# Designing a nanobody against a Sporocytophaga FabA/FabZ dehydratase

The target is a beta-hydroxyacyl-(acyl-carrier-protein) dehydratase of the FabA/FabZ family from Sporocytophaga, or possibly one domain of it. The site lies where a strand near the N-terminus runs beside a helix, and it mixes hydrophobic side chains with exposed backbone and acidic groups.

Target sequence: MLQEKNFYKVQAVEPVTEGSLKVRVELNEKHKIFEGHFPGNPVVPGVCMVQMIKEMLSSVLEKELTLVTGDNLKFMNIVNPEVNKFLDFDINYKQLEDSVIKVNNTIFFEDKVFFKFSGTFK

Starting nanobody (VHH): QVQLQESGGGLVQAGGSLRLSCAASGYTGVINKTGWYRQAPGKEREFVAAINIIGGINYADSVKGRFTISRDNAKNTVYLQMNSLKPEDTAVYYCAARELGSKRYGYWGQGTQVTVSS

Here is the predicted structure of the unmutated complex.
């Protein structure tokens, strides 16, 4: 888990309404992933953003989730952890039949949107 | 950085009711789950009830139907309404909180005594 490897830490979690969460995280810009991605120019990989969504949702639902589909992924702005140290996750989810969970998420901070994801987990 | 304070314990006759409160203070925004545990003399601490941030609730089988856990987000307080109390409910009741992403309760209160007389 990226959280256990100190890639990020949760600063706050807040339910907004049923099926809607806001989570603020702090990235660790000194994490060794950024030594390789990319030297001198750290960038959060897209796969790490999806992994963070999974980890936070898994923790809140108290279920071990696996990504089933990535229906739509939009990369709006690059996340540089030295400049974009804090991220807000607006997570909307709906539990469907057969333990499937449909998710829509926006990652942003203040006025800047970095990433949009829609997909399913189980 | 999270402090938990229990209140509402005391002495009550069998069949009676008590309401426990667990007030959280400090950096409470990290809390994903708050629960109650109890420990009777000579026994291990056992789970009683818990509520998570999205409203999911779990009870130990021994208290189902008699105890109700609830949360007041505005007051950062979790309540345990205990009805139809039995002498075997006698214990020190502890409030505990778990951060998002943690598998263990990292914050514990000092406990409040509940004594149920027959």
């Amino acid at each position: 888990m990226l959280q256990e490897k100190n890639f990020y830490k949760v600063q706050a979690v807040e339910p907004v309404t049923e099926g809607s969460l806001k989570v603020r995280v702090e990235l660790n810009e000194k994490h060794k992933i950024f030594e390789g991605h990319f030297p001198g120019n750290p960038v959060v990989p897209g796969v790490c953003m999806v992994q963070m969504i999974k980890e936070m949702l898994s923790s809140v639902l108290e279920k071990e989730l696996t990504l089933v589909t990535g229906d739509n992924l939009k990369f709006m702005n690059i996340v540089n952890p030295e400049v974009n140290k804090f991220l807000d996750f607006d997570i909307n989810y709906k539990q469907l039949e057969d333990s499937v969970i449909k998710v829509n998420n926006t990652i942003f901070f203040e006025d800047k949107v970095f990433f949009k994801f829609s997909g399913t987990f189980k | 950085q999270v402090q938990l304070q229990e209140s509402g314990g005391g002495l009550v006759q069998a069949g009676g009711s008590l309401r426990l409160s667990c007030a959280a203070s400090g950096y409470t925004g990290v809390i994903n789950k708050t629960g109650w545990y109890r420990q009777a003399p000579g026994k291990e601490r056992e789970f009683v009830a818990a509520i998570n941030i999205i409203g999911g609730i779990n009870y130990a089988d021994s208290v189902k139907g008699r105890f109700t856990i609830s949360r007041d987000n505005a007051k950062n307080t979790v309540y345990l309404q205990m009805n139809s109390l039995k002498p075997e409910d006698t214990a020190v009741y502890y409030c505990a909180a778990r951060e998002l992403g943690s598998k263990r309760y990292g914050y514990w209160g000092q406990g409040t005594q509940v004594t149920v007389s027959s």

Residues are numbered sequentially along each chain, not by an antibody scheme. All structures here, and all judgments of whether an edit strengthens, weakens or maintains binding, come from computation rather than measurement.

At the start, the binder's CDR1 meets the target strand at Q11 and V13, CDR2 covers target V13, P15 and V60, and CDR3 reaches between strand and helix. Binder K33, N52 and R98 surround target E62. Each trial edits the best design so far, called the reference, and is compared with it.

## CDR1 and CDR2 along the target strand

Trial 1 makes the CDR2 edit I53->V, and predicted binding is essentially unchanged. Isoleucine rests against target V13 and P15. Valine, shorter but also beta-branched, keeps both and touches target V60 as well, so either appears adequate in this setting. The reference retains I53.

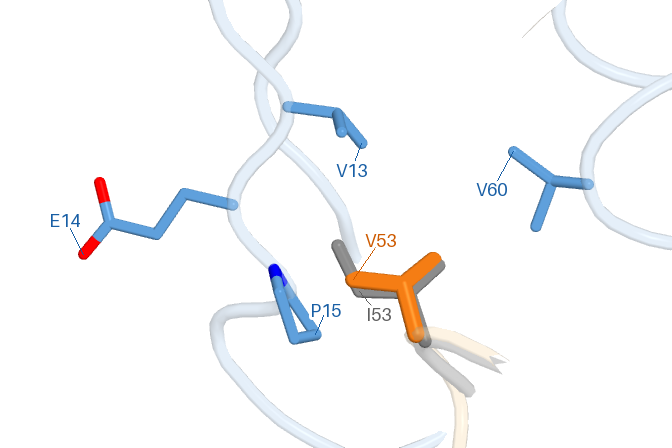
I53->V beside target V13, P15 and V60, with the old side chain gray, the new one orange and target residues blue. Only one of the repeated predictions is pictured each time, with dashes for its possible hydrogen bonds; only those that persist from model to model count as bonds in the text.

In trial 2, Y27->R + N52->P underperforms in silico. In the reference, Y27 of CDR1 lies against target Q11 and hydrogen-bonds to its backbone, while N52 of CDR2 hydrogen-bonds to target E62. The variant cannot be placed reliably, so its contacts are unknown. Proline cannot donate a hydrogen bond and arginine lacks tyrosine's ring, so either edit could be responsible. Neither is kept.

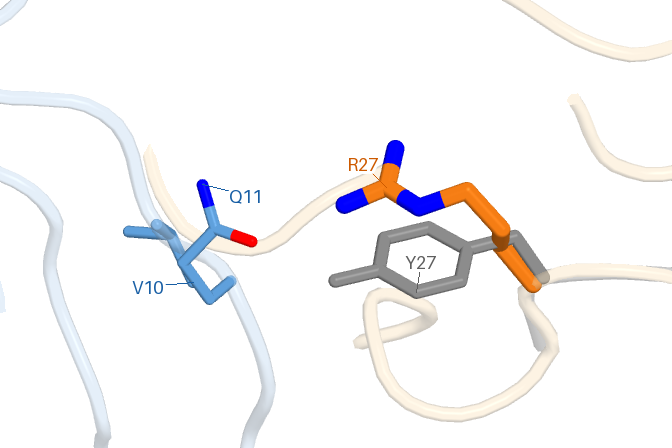
Y27->R with target V10 and Q11.

Trial 3, V30->T in CDR1, is predicted to bind more tightly. Valine only grazes target V10, Q11 and V13, whereas threonine settles against V10 and Q11. The side chains are similar in size, and a hydroxyl may suit this partly polar stretch of strand better than a methyl, although no new hydrogen bond appears. T30 enters the reference.

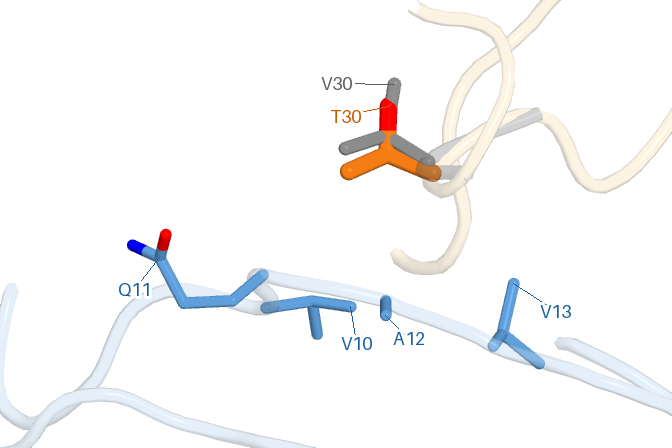
V30->T beside target V10, Q11, A12 and V13.

## The surface between strand and helix

Trial 4 combines Y27->R + L100->N and gives a far poorer predicted binder. L100 of CDR3 sits among target V10, V13, V23, S59 and V60, with a backbone hydrogen bond to target Q3. No dependable model of the variant complex emerges. Polar asparagine is probably a poor match for this greasy surface, but Y27, the partner of the target Q11 backbone, is also replaced, so the effects cannot be separated. Both edits are dropped.

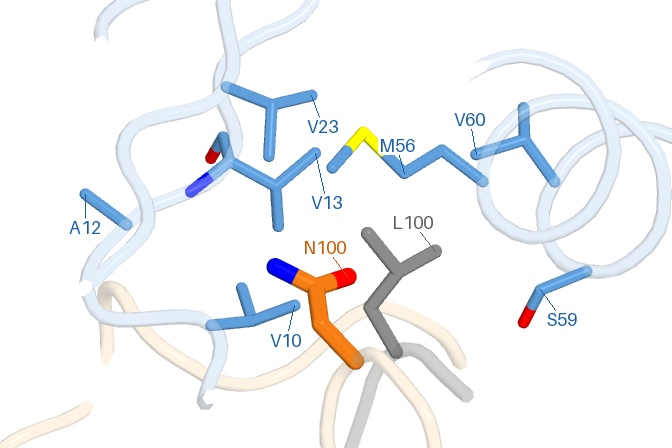
L100->N, laid onto the earlier design's pose, among target V10, V13, V23, M56, S59 and V60.

In trial 5, N32->L + L100->F is computed to be favorable. In CDR1, position 32 trades a hydrogen bond to the target S59 backbone for nonpolar contact with target V13 and S59. F100 lies against target Q3, V10 and S59 and newly reaches M56 in the helix. The backbone hydrogen bonds from binder 100 to target Q3 and from binder G101 to target S59 disappear. Better hydrophobic filling plausibly outweighs the lost bonds, though neither edit is tested alone. Both are carried forward.

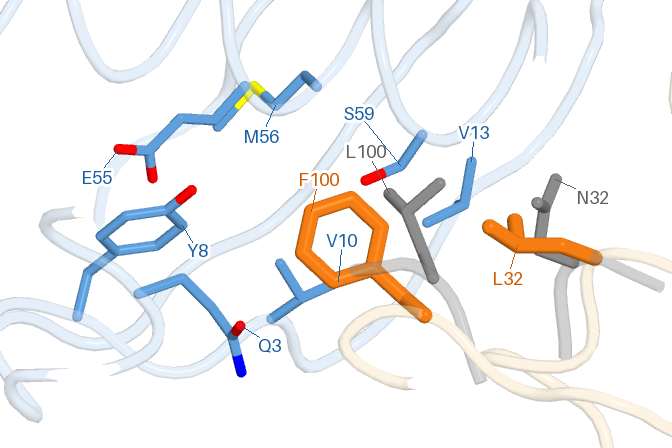
N32->L + L100->F with target Q3, V10, V13, M56 and S59.

With I53->W + R98->Y in trial 6, predicted binding is greatly reduced. Tryptophan keeps target P15 and V60 and reaches L21, but leaves V13. In CDR3, tyrosine gives up the salt bridge from R98 to target E62 and finds no lasting partner. Elsewhere, binder L32 loses target V13 and S59, and K33 no longer leans on E62. Binder I54, F100 and G101 gain contacts with target E18, V60 and S59 respectively, which do not compensate. Added bulk, lost charge or both may be the cause, and the reference stands.

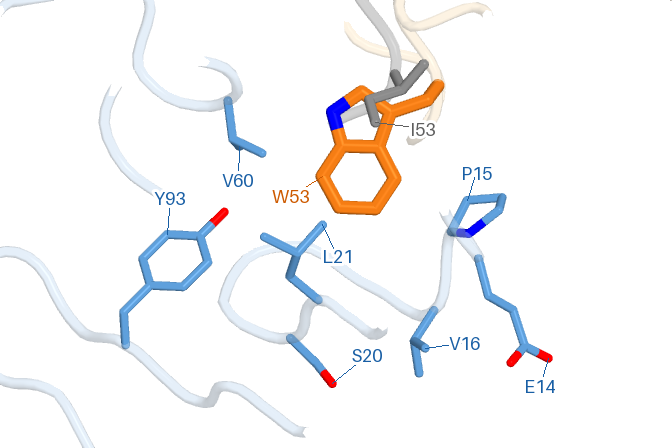
I53->W near target P15, L21, V60 and Y93.

## CDR3 and the margins of the interface

Trial 7, S102->E in CDR3, is predicted to bind more weakly and is set aside. Neither serine nor glutamate touches the target consistently, so the contacts do not explain the loss.

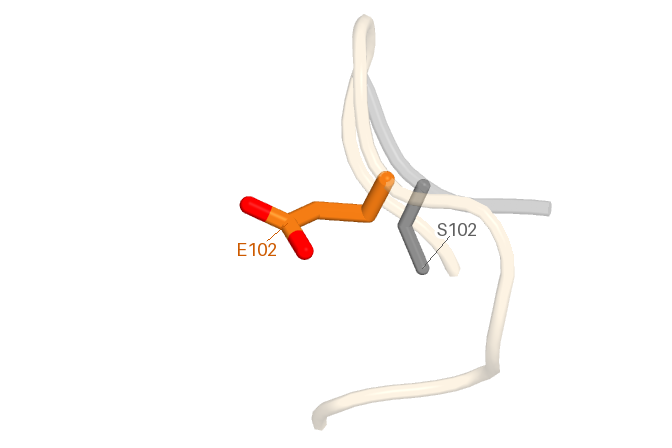
S102->E, with no target residue close enough to be drawn.

Trial 8 introduces I57->T in CDR2 and leaves predicted binding about the same. Neither side chain engages the target in a sustained way, which fits the indifference to a more polar residue. The reference keeps I57.

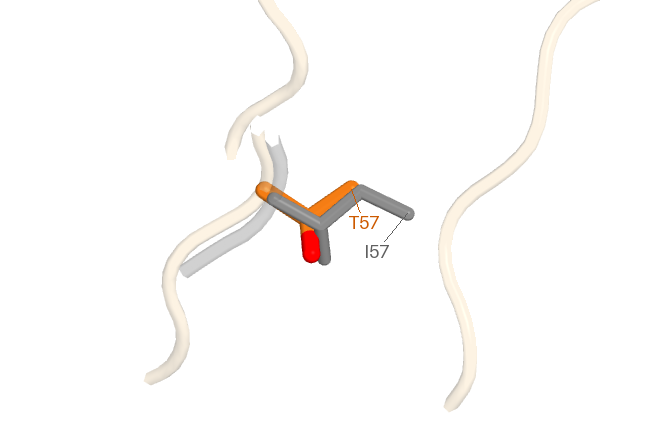
I57->T, with no target residue near enough to show.

In trial 9, G101->L + S102->E outperforms the reference in silico. Glycine merely brushes target Q3, while leucine lies against target Y8, V10 and E55 and restores the backbone hydrogen bond to S59. Its neighbors adjust: binder F100 leaves target Q3 and gains L21 and V23, and binder L32 shifts from target V13 to V60.

E102 still has no stable partner and is unfavorable alone in the same reference, so the gain most likely comes from L101. Leucine seems to cover surface that glycine leaves bare and to help seat F100 among hydrophobic residues. Both edits pass into the reference.

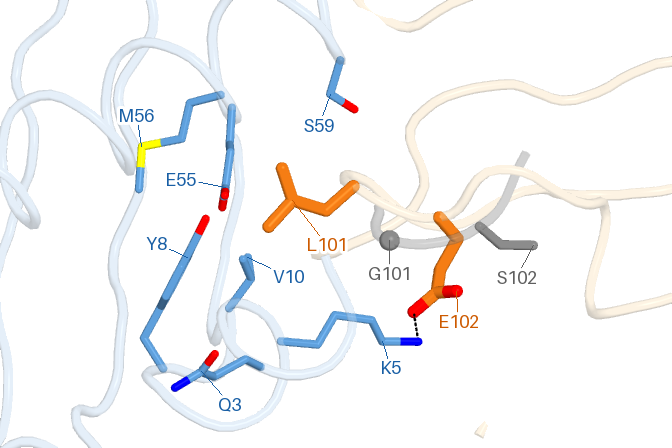
G101->L + S102->E with target Q3, Y8, V10, E55 and S59.

## CDR2 and CDR3 on the hydrophobic patch

Trial 10, I53->L + R98->F, yields a poorer predicted binder. Leucine holds target V13 and P15 but misses V60, which binder L32 also loses. Phenylalanine cannot replace the salt bridge to target E62 and makes no persistent contact. As in trial 6, shape and charge change together, so their shares are unknown. Neither edit is adopted.

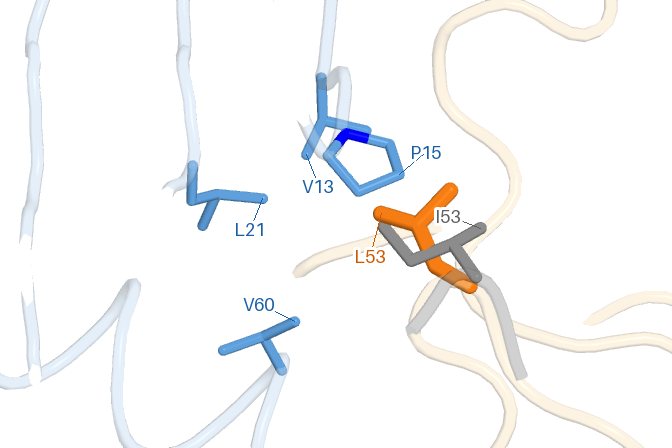
I53->L beside target V13, P15, L21 and V60.

Trial 11 applies I53->V to the current reference, and predicted binding is reduced. Isoleucine spans target V13, P15 and V60, but valine reaches only P15. Binder L32 also loses V60, and a new salt bridge from binder K103 to target E4 does not make up the difference. The same edit is neutral in trial 1, which suggests that the intervening edits have altered the fit so that isoleucine's extra carbon now matters. I53 stays.

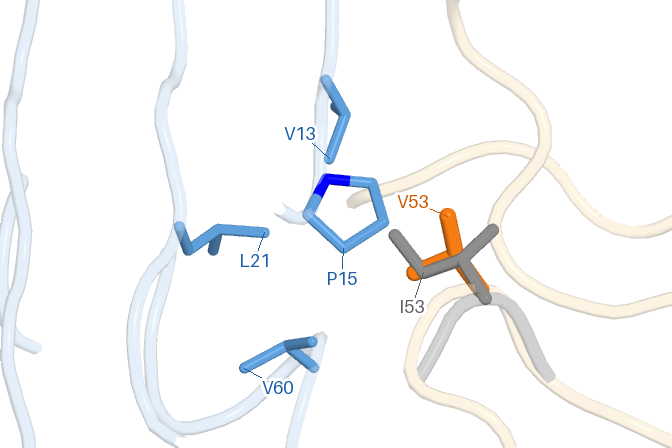
I53->V with target V13, P15, L21 and V60.

In trial 12, L101->R is computed to be strongly unfavorable. Arginine touches only target Q3, abandoning Y8, V10, E55 and the backbone bond to S59. Binder F100 loses target L21 and V23, and I53 loses V60. Binder Y27 gains contact with target Q11 and K103 pairs with target E4, but the arginine forms no salt bridge with E55. Despite that nearby acid, the position appears to suit a nonpolar side chain, and L101 is retained.

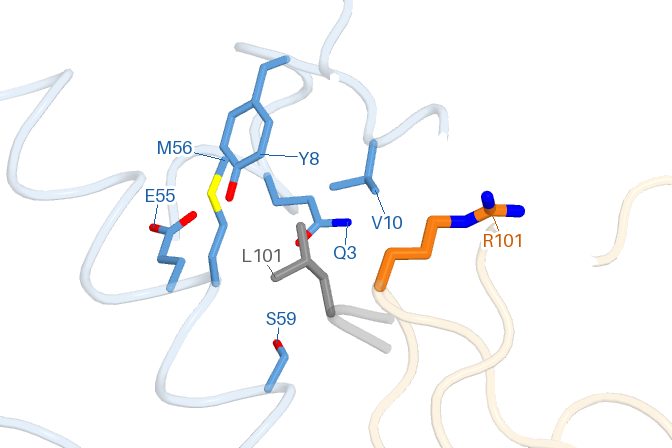
L101->R among target Q3, Y8, V10, E55 and S59.

Trial 13, R98->S + F100->W, underperforms in silico by a wide margin. Phenylalanine nestles among target V10, V13, L21, V23, M56, S59 and V60, whereas tryptophan keeps only V10. Binder L101 also loses target E55 and its bond to S59. The larger ring probably fits poorly, but serine removes the salt bridge to target E62 at the same time, so the loss cannot be assigned to either edit. Both are discarded.

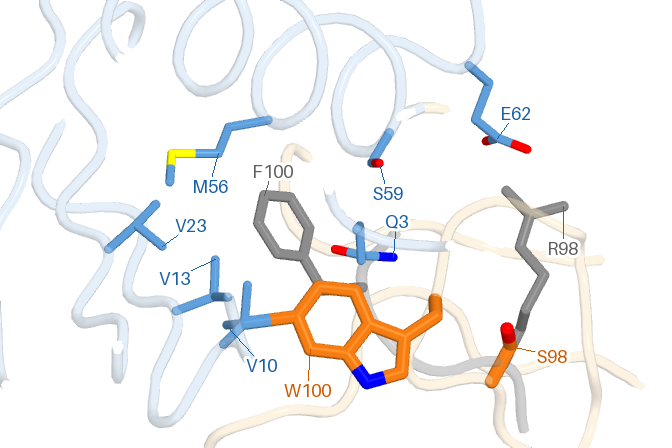
R98->S + F100->W with target V10, V13, V23, M56, S59 and E62.

## CDR1 at the strand and at target E62

Trial 14 pairs G29->L + T30->Y, and the variant is predicted to bind much more weakly. L29 preserves the main-chain hydrogen bond with target V13 and adds contact with A12. Tyrosine, however, only skims target V10, Q11 and V13, where threonine sits closely against V10 and Q11, and binder F100 loses target L21. This stretch of CDR1 may have too little room for the combined bulk. The reference keeps G29 and T30.

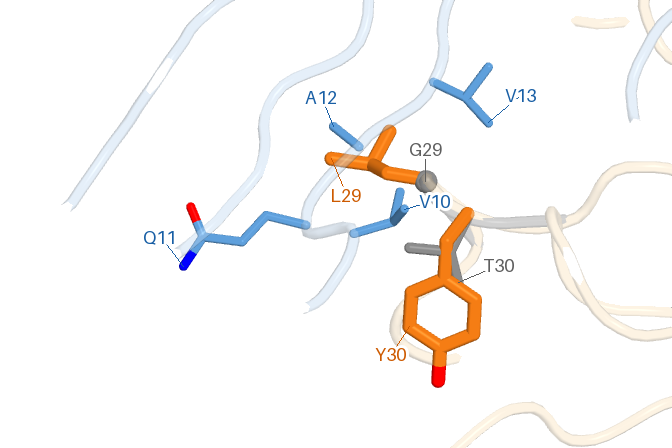
G29->L + T30->Y along target V10, Q11, A12 and V13.

After K33->F in trial 15, predicted binding is sharply reduced. The ring still touches target E62 but cannot form lysine's salt bridge. The hydrogen bond from binder N52 to E62 also goes, as does the contact of I53 with target V60. This single edit suggests that E62 needs a charged partner here and that contact alone is insufficient. K33 remains.

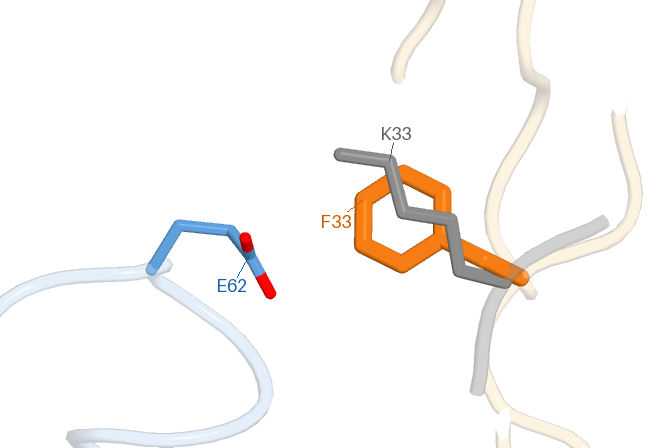
K33->F beside target E62.

Trial 16, Y27->L, produces a much poorer predicted binder. Leucine's side chain cannot hydrogen-bond to the target Q11 backbone and finds no other steady hold. Binder G29 loses its main-chain bond with target V13, T30 slips from target V10 and Q11 to V13, and I53 picks up target V16. Tyrosine therefore seems to keep CDR1 aligned with the strand, and the edit is not kept.

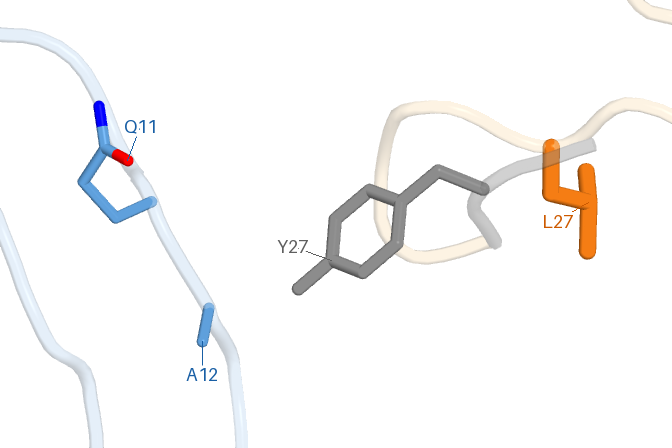
Y27->L near target Q11 and A12.

## The whole interface

The best design overall comes from trial 9 and carries V30->T + N32->L + L100->F + G101->L + S102->E. It is a far better predicted binder than the start, and its interface is modelled with confidence.

Final sequence: QVQLQESGGGLVQAGGSLRLSCAASGYTGTILKTGWYRQAPGKEREFVAAINIIGGINYADSVKGRFTISRDNAKNTVYLQMNSLKPEDTAVYYCAAREFLEKRYGYWGQGTQVTVSS

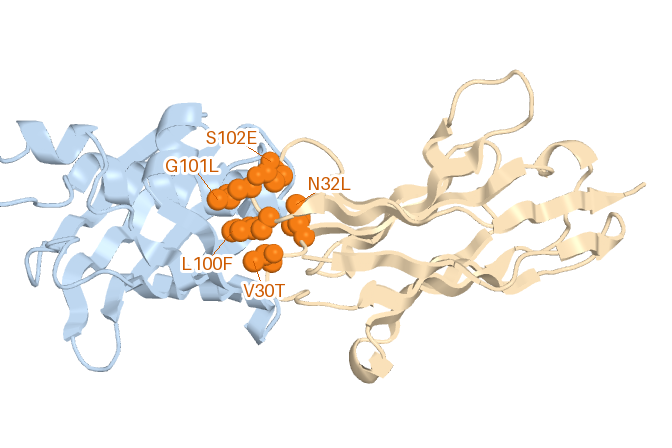
The final complex, with the target pale blue, the binder pale orange and side chains that differ from the start as orange spheres.

Between the target's strand and helix, the predictions favor hydrophobic side chains of fitting size. Binder F100 occupies the center among target V10, V13, L21, V23 and M56, and L101 covers target Y8, V10 and E55. Binder L32 and I54 meet the helix at V60, while I53 links target V13 and P15 to V60.

Around that core, they favor specific polar contacts. On the strand, Y27 and the G29 backbone hydrogen-bond to the target main chain, with compact T30 alongside. At target E62, the preferred arrangement is positive K33 and R98 with hydrogen-bonding N52. The evidence is clearest for Y27 and K33, since N52 and R98 change only alongside other edits. Binder E102 is carried along with no sign of a benefit of its own.

The predictions argue against arginine at binder position 101, shortening I53 once the core is filled, and nonpolar replacements for Y27 or K33. Less certainly, because the edits come in pairs, they also disfavor added bulk at 29 and 30, tryptophan at 53 or 100, a polar residue at 100, and loss of the positive charge at 98.